Client: The target is bacterial Protein archease: MKKFETLDISGDVGLKVWAQELGELFENAALGMFELITNTDAVSEKEEKEIAIEASDNDSLLVRWLNELIFYFDTYGFIGKRFNVNIEDKKLKAKVFGATFDPESNESRLLVKAATYHMLSLKKTDSLWEATVIFDI

The starting nanobody is: QVQLQESGGGLVQAGGSLRLSCAASGSISSILYIGWYRQAPGKEREFVAAIWRGDGTTYRDSVKGRFTISRDNAKNTVYLQMNSLKPEDTAVYYCAALRKSAGYRPDYWGQGTQVTVSS

Backbone model:
Amino acid sequence: MKKFETLDISGDVGLKVWAQELGELFENAALGMFELITNTDAVSEKEEKEIAIEASDNDSLLVRWLNELIFYFDTYGFIGKRFNVNIEDKKLKAKVFGATFDPESNESRLLVKAATYHMLSLKKTDSLWEATVIFDI
Amino acid sequence: QVQLQESGGGLVQAGGSLRLSCAASGSISSILYIGWYRQAPGKEREFVAAIWRGDGTTYRDSVKGRFTISRDNAKNTVYLQMNSLKPEDTAVYYCAALRKSAGYRPDYWGQGTQVTVSS
């Protein structure tokens, strides 16, 4: 099953994301976002970050999740490669494995400033979770 | 605007050490990292080392274990300690800063400082 695809809607850049479980959806969204930033195939799993957040609903949780990862990139140069996301009652706990962005070996793609609420959609149909998220670049 | 001022270059014998400094001033709150690049005569400018605002570091493979990048936040200064210098380290060393802008290439550059390693 396709995990994500890039969206270009009237000059906006974003992601469409699919998964069977909500935690997996957040994992696929994070990987898709980092693919916008660099080629994640060239990123090793030398480092680990732990993230714990919560929000009032799943939509806000998704935006906060992606913005927390952007904060880690802006602060530490951290690129996530593999994700273990657990969500219970709008509380998210995650372990993120990756590496510091290496200008010599890592491709420079897009600068992602923020995940936004613009056209934000997160829904479940039958057993399939689906999300759309647009980034400020 | 960001201004970057390098210092600490010079002539040194192979196996010796130098410490480069990069003082940053101006609108520095949006800087993601400060790094060092170098350019030898007839070659393209190449990445050497960088330090992120949260102290993450990245090094070119050929300098790992010999060079150490660090920061003094009180002085807004980034240092490059260069040990076990080799003639191939001879270059003009540039301090560079990356801000949140299009691409992940530095958008502010210092004037450069010459490092010459003699055999």

Consultant: Every structure and outcome here is a computed prediction rather than a measurement.

Client: Numbering sequentially along the chain, would mutating the binder's arginine 99 to threonine strengthen its grip?

Consultant: Yes, predicted binding strengthens, and this becomes the running best. Arg99 in CDR3 only grazes target Leu111, and Thr99 makes no lasting contact, so the contacts don't explain the gain.

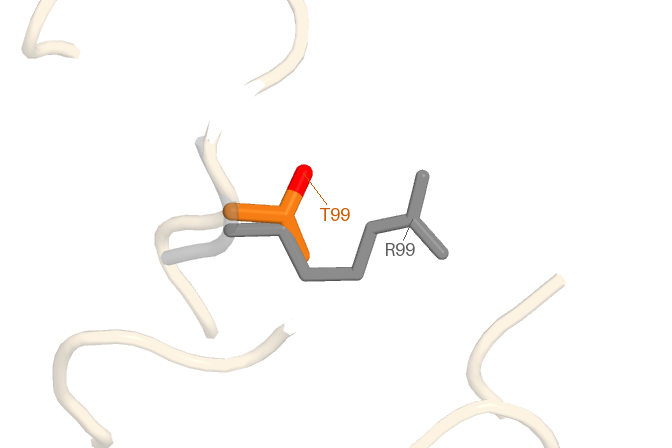
Arginine 99 to threonine, with the old side chain gray and the new orange; target residues, blue elsewhere, are too distant to appear. Dashes in these pictures mark polar contacts in a single prediction; only those that persist from model to model count as bonds in the text.

Client: Does leucine 32 to lysine leave binding better or worse than the running best?

Consultant: Far worse, by prediction. Leu32 in CDR1 rests against target Asp74. Lysine might seem a natural partner for that acid, but the variant cannot be placed reliably on the target, so its contacts are unknown.

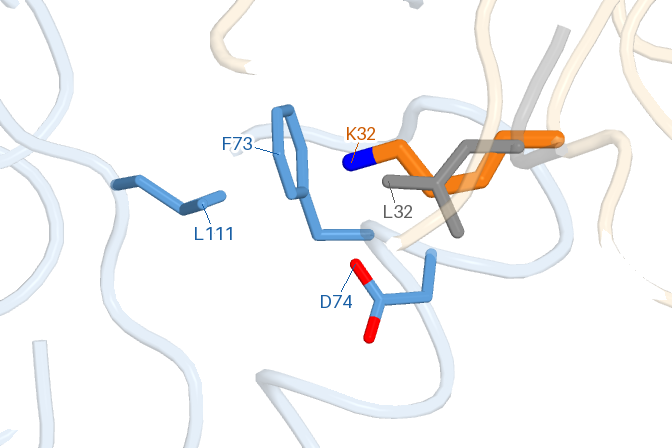
Leucine 32 to lysine, with target Phe73, Asp74 and Leu111.

Client: Does leucine 32 to threonine make a better or a worse binder?

Consultant: A much worse predicted binder, again with no dependable placement. Threonine may be too short and polar to replace leucine against target Asp74.

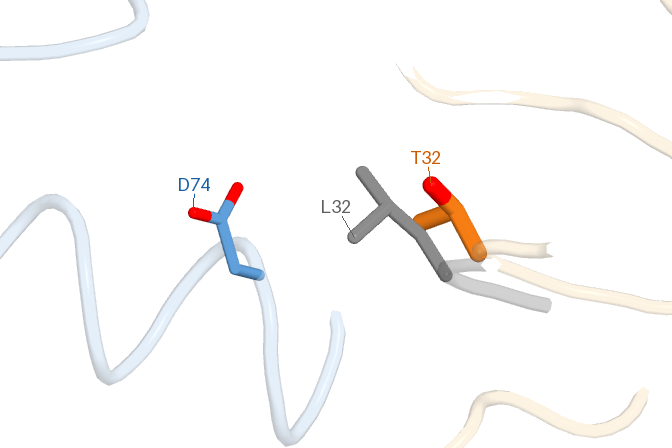
Leucine 32 to threonine, with target Asp74.

Client: What is the expected affinity change for alanine 102 to tryptophan?

Consultant: None to speak of is expected, so alanine stays. Ala102 in CDR3 brushes target Leu111, while the much larger ring finds no steady partner.

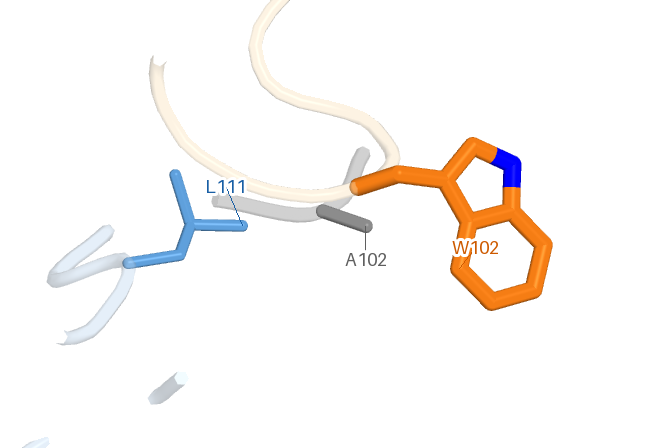
Alanine 102 to tryptophan, with target Leu111.

Client: Does the glycine 54 to phenylalanine variant lose or gain affinity?

Consultant: It loses a great deal of predicted affinity. Gly54 in CDR2 forms a backbone-to-backbone hydrogen bond with target Thr75, whereas the variant has no trustworthy bound arrangement. The loop may need glycine's small size or backbone freedom.

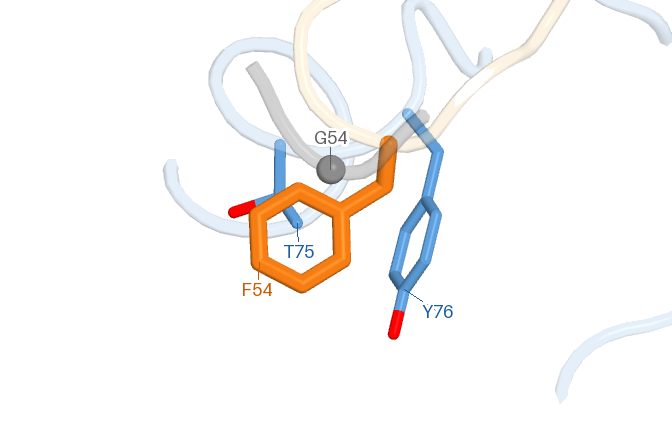
Glycine 54 to phenylalanine, with target Thr75 and Tyr76.

Client: Would tyrosine 104 to leucine strengthen the grip?

Consultant: Yes, modelled binding strengthens greatly, and the mutation is kept. Tyr104 in CDR3 sits among target Ile37, Phe73, Phe101, Ser108, Leu110 and Leu111. Leucine retains most of that packing and the backbone hydrogen bond to Ser108, giving up Leu111 and a hydrogen bond to the target's Val112 backbone. This largely hydrophobic pocket probably suits a compact, nonpolar side chain better.

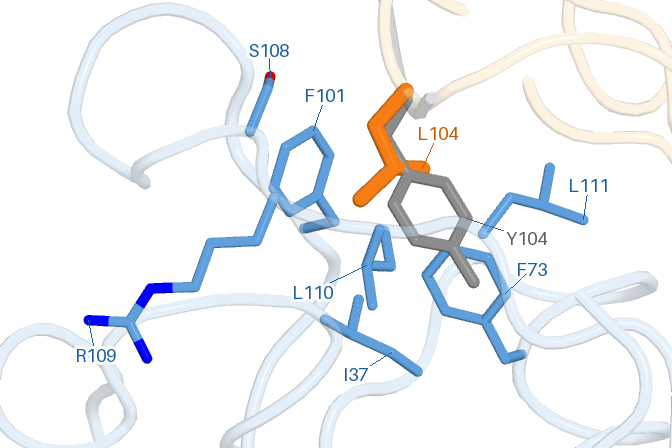
Tyrosine 104 to leucine, with target residues including Ile37, Phe73, Phe101 and Leu110.

Client: Tell me whether glycine 56 to threonine leaves binding better or worse.

Consultant: Better in the prediction, so it joins the running best. Gly56 in CDR2 hardly reaches target Tyr76. Threonine hydrogen-bonds to that residue's backbone and lies against both it and target Thr100, plausibly using its hydroxyl and methyl groups. Binder Tyr33 and Leu104 also gain contact with target Pro103 and Leu111 respectively, while binder Thr58 loses its hydrogen bond to the target's Phe101 backbone.

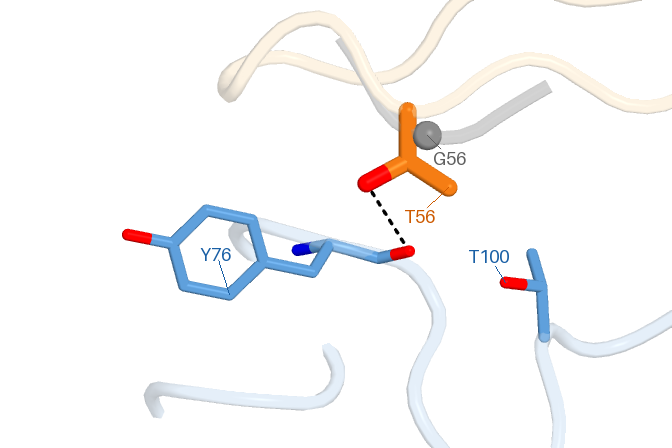
Glycine 56 to threonine, with target Tyr76 and Thr100.

Client: Does tryptophan 52 to phenylalanine give a better or a worse binder?

Consultant: A far worse one, as computed. Trp52 in CDR2 spans target Phe73, Tyr76, Gly77 and Phe101. The smaller ring picks up Thr100 but loses both target phenylalanines, suggesting that tryptophan's reach matters. Binder Arg53 also loses its backbone hydrogen bond with target Thr75, and binder Thr58 its contact with target Asp102.

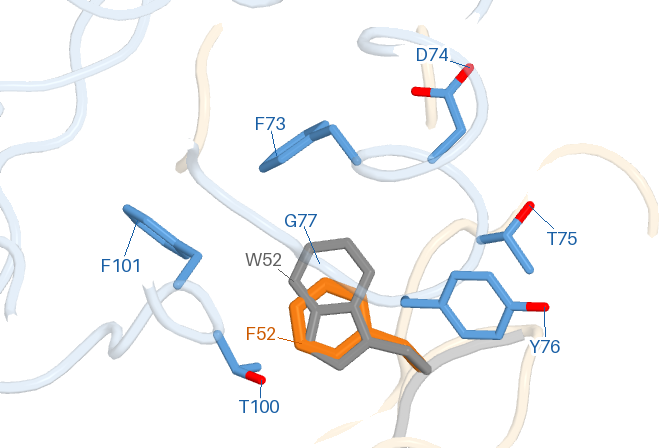
Tryptophan 52 to phenylalanine, with target residues including Phe73, Tyr76 and Phe101.

Client: What affinity change is expected for glycine 54 to leucine?

Consultant: A large predicted decrease. Leucine keeps the backbone bond with target Thr75 and adds packing against Thr75 and Tyr76, but binder Thr56 loses its hydrogen bond to Tyr76. The added side chain may push the loop out of position.

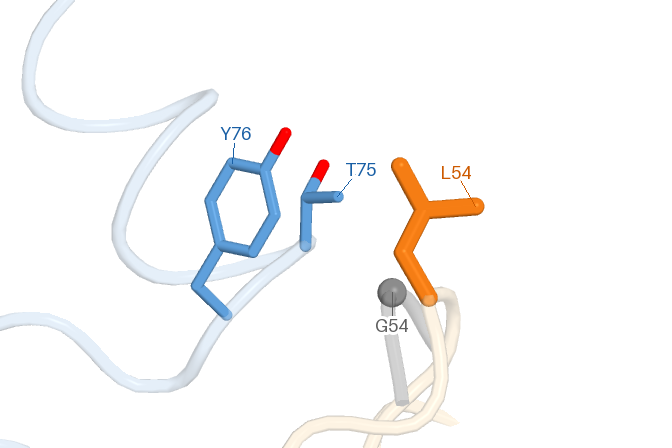
Glycine 54 to leucine, with target Thr75 and Tyr76.

Client: Does glycine 54 to asparagine lose or gain affinity relative to the running best?

Consultant: It loses heavily in the prediction. Asparagine adds the same packing as leucine and costs binder Thr56 the same bond. With aromatic, aliphatic and polar replacements all faring badly, the likely problem is having a side chain here at all.

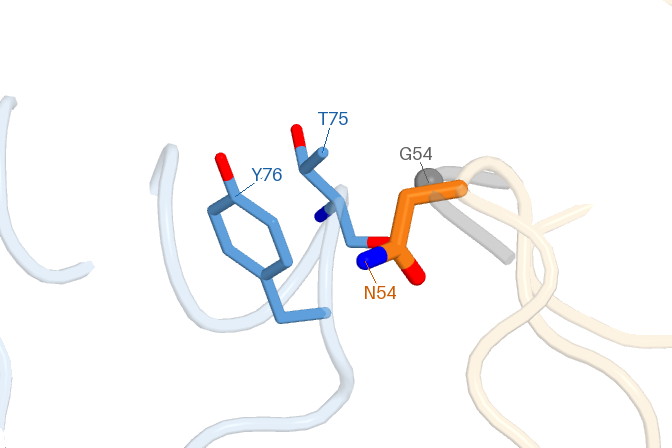
Glycine 54 to asparagine, with target Thr75 and Tyr76.

Client: Would leucine 32 to histidine strengthen the grip?

Consultant: No, the modelled grip weakens sharply. Histidine still meets target Asp74, but binder Tyr33 comes away from target Pro103, and binder Arg53 stops packing against target Thr75. The polar ring may unsettle its neighbours.

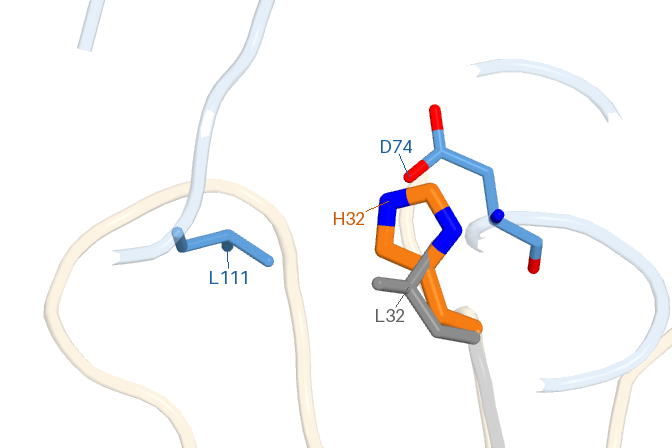
Leucine 32 to histidine, with target Asp74 and Leu111.

Client: Is binding better or worse with leucine 104 to tryptophan?

Consultant: It is predicted to be far worse. Tryptophan touches all of leucine's partners plus target Arg109, and swaps the hydrogen bond with target Ser108 for one to the Leu110 backbone. Meanwhile binder Tyr33 and Thr58 lose contact with target Pro103 and Asp102 respectively. Like tyrosine, it may be too bulky to sit comfortably.

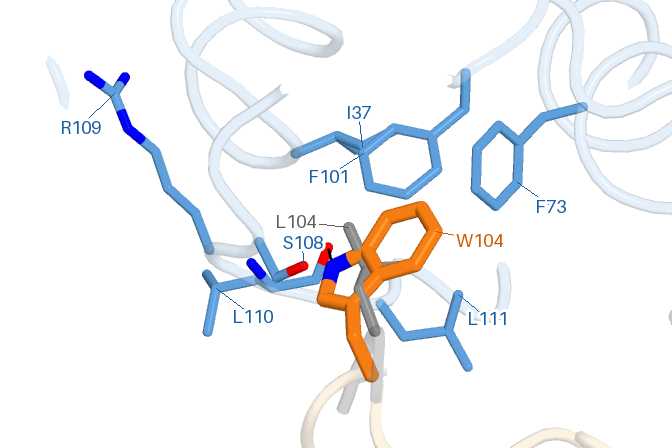
Leucine 104 to tryptophan, with target residues including Phe73, Phe101, Arg109 and Leu110.

Client: Does glycine 103 to tryptophan make a better or a worse binder?

Consultant: A better predicted binder, and the new running best. Gly103 in CDR3 only skims target Leu111, whereas tryptophan lies against target Arg109 and Leu110. New backbone hydrogen bonds join binder Ala102 to target Leu111 and binder Leu104 to target Arg109. The broad ring may settle the loop along this stretch, outweighing the contacts lost between binder Tyr33 and target Pro103 and between binder Lys100 and target Leu111.

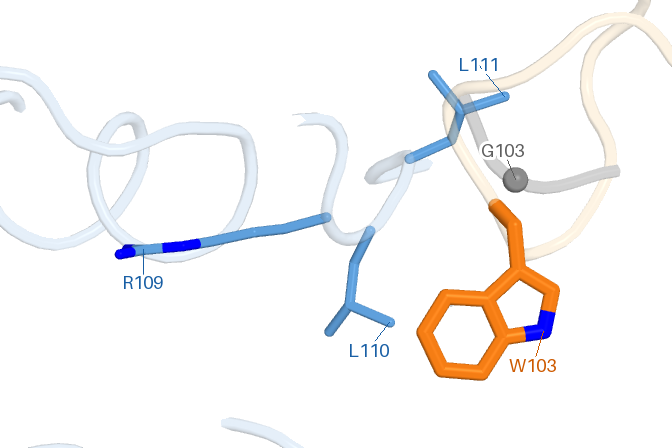
Glycine 103 to tryptophan, with target Arg109, Leu110 and Leu111.

Client: What is the expected affinity change for leucine 32 to valine?

Consultant: A decrease is expected. Valine still touches target Asp74, and binder Leu98 gains contact with target Leu111, but binder Arg53 and Thr56 lose their hydrogen bonds to the target's Thr75 and Tyr76 backbones. Together with earlier rounds, this suggests leucine's shape matters as well as its hydrophobicity.

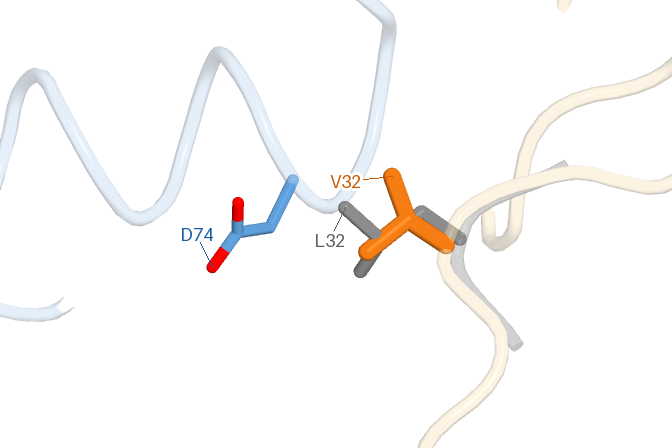
Leucine 32 to valine, with target Asp74.

Client: Does the alanine 102 to isoleucine variant lose or gain affinity?

Consultant: Neither, by prediction, so the running best stands. The backbone bond with target Leu111 persists. Binder Arg53 loses its packing and backbone bond with target Thr75, at no evident net cost.

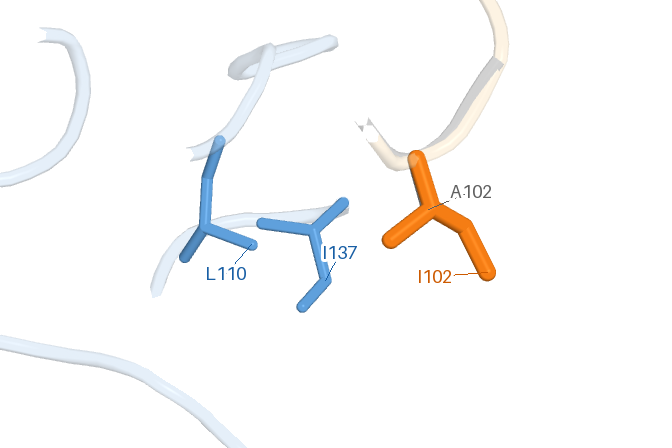
Alanine 102 to isoleucine, with target Leu110 and Ile137.

Client: Would alanine 102 to glycine strengthen the grip?

Consultant: No, computed binding stays roughly where it is, and alanine remains. The bond with target Leu111 survives, though binder Lys100 stops packing against target Asp74. Position 102 seems to contribute through its backbone, which would explain its tolerance of different side chains.

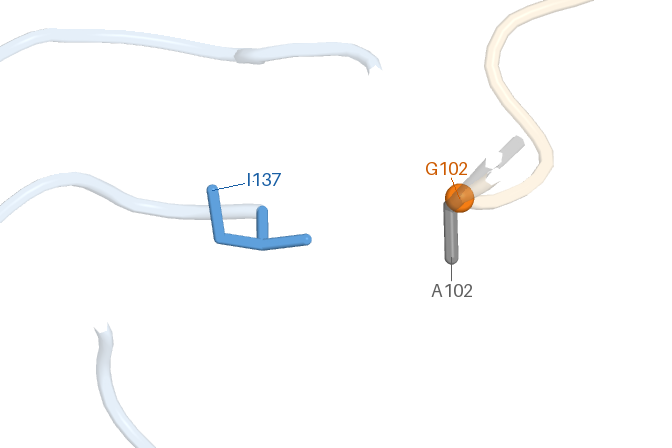
Alanine 102 to glycine, with target Ile137.

Client: Tell me whether tryptophan 52 to tyrosine leaves binding better or worse.

Consultant: Worse, as modelled. Like phenylalanine, tyrosine touches target Tyr76, Gly77 and Thr100 but misses Phe73 and Phe101, and binder Arg53 and Thr58 suffer the same losses. A hydroxyl apparently cannot stand in for tryptophan's second ring.

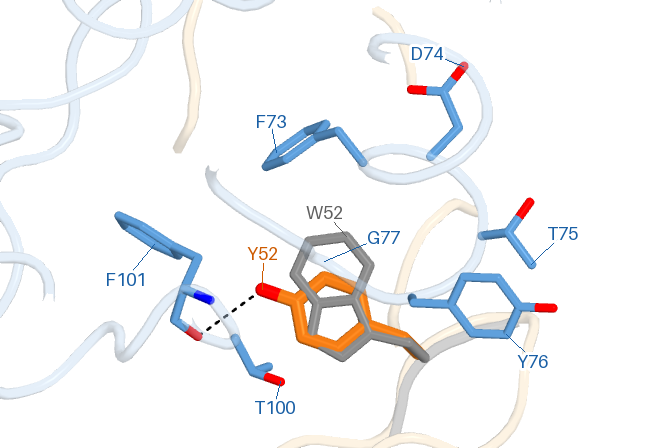
Tryptophan 52 to tyrosine, with target residues including Phe73, Tyr76 and Phe101.

Client: Which design ranks highest overall?

Consultant: The one combining arginine 99 to threonine, tyrosine 104 to leucine, glycine 56 to threonine and glycine 103 to tryptophan. It is predicted to bind far better than the start, with a confidently modelled interface.

Its sequence is: QVQLQESGGGLVQAGGSLRLSCAASGSISSILYIGWYRQAPGKEREFVAAIWRGDTTTYRDSVKGRFTISRDNAKNTVYLQMNSLKPEDTAVYYCAALTKSAWLRPDYWGQGTQVTVSS

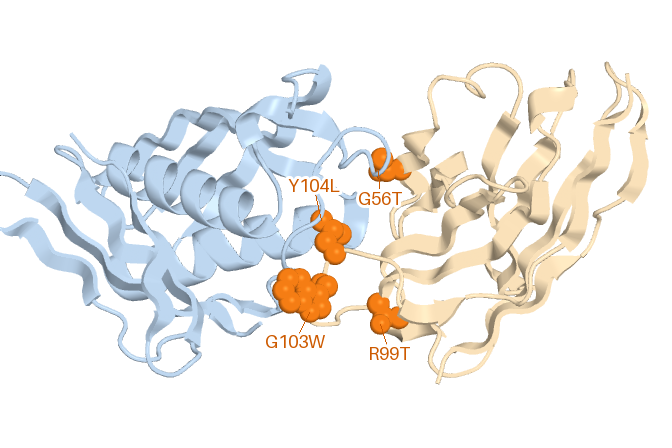
The whole final complex, with the target pale blue, the binder pale orange and side chains that differ from the start as orange spheres.

Client: What does this target want from a binder?

Consultant: The predictions favor covering target Phe73 and Phe101 with two differently sized binder residues: a broad tryptophan at 52 and a compact leucine at 104. They also favor hydrogen bonds to the target's backbone. In CDR2, Arg53, Gly54 and the small, polar Thr56 engage target Thr75 and Tyr76. In CDR3, the backbone on either side of a large aromatic at 103 pairs with target Arg109 and Leu111. Binder Lys100 and Arg60 form salt bridges with target Asp74 and Glu104 respectively, though no round tests them.

On the binder, the predictions prefer leucine at 32 and threonine over arginine at 99, while 102 is tolerant. They argue against replacing Gly54, shrinking Trp52 or putting a bulky aromatic at 104, even when the replacement touches more of the target.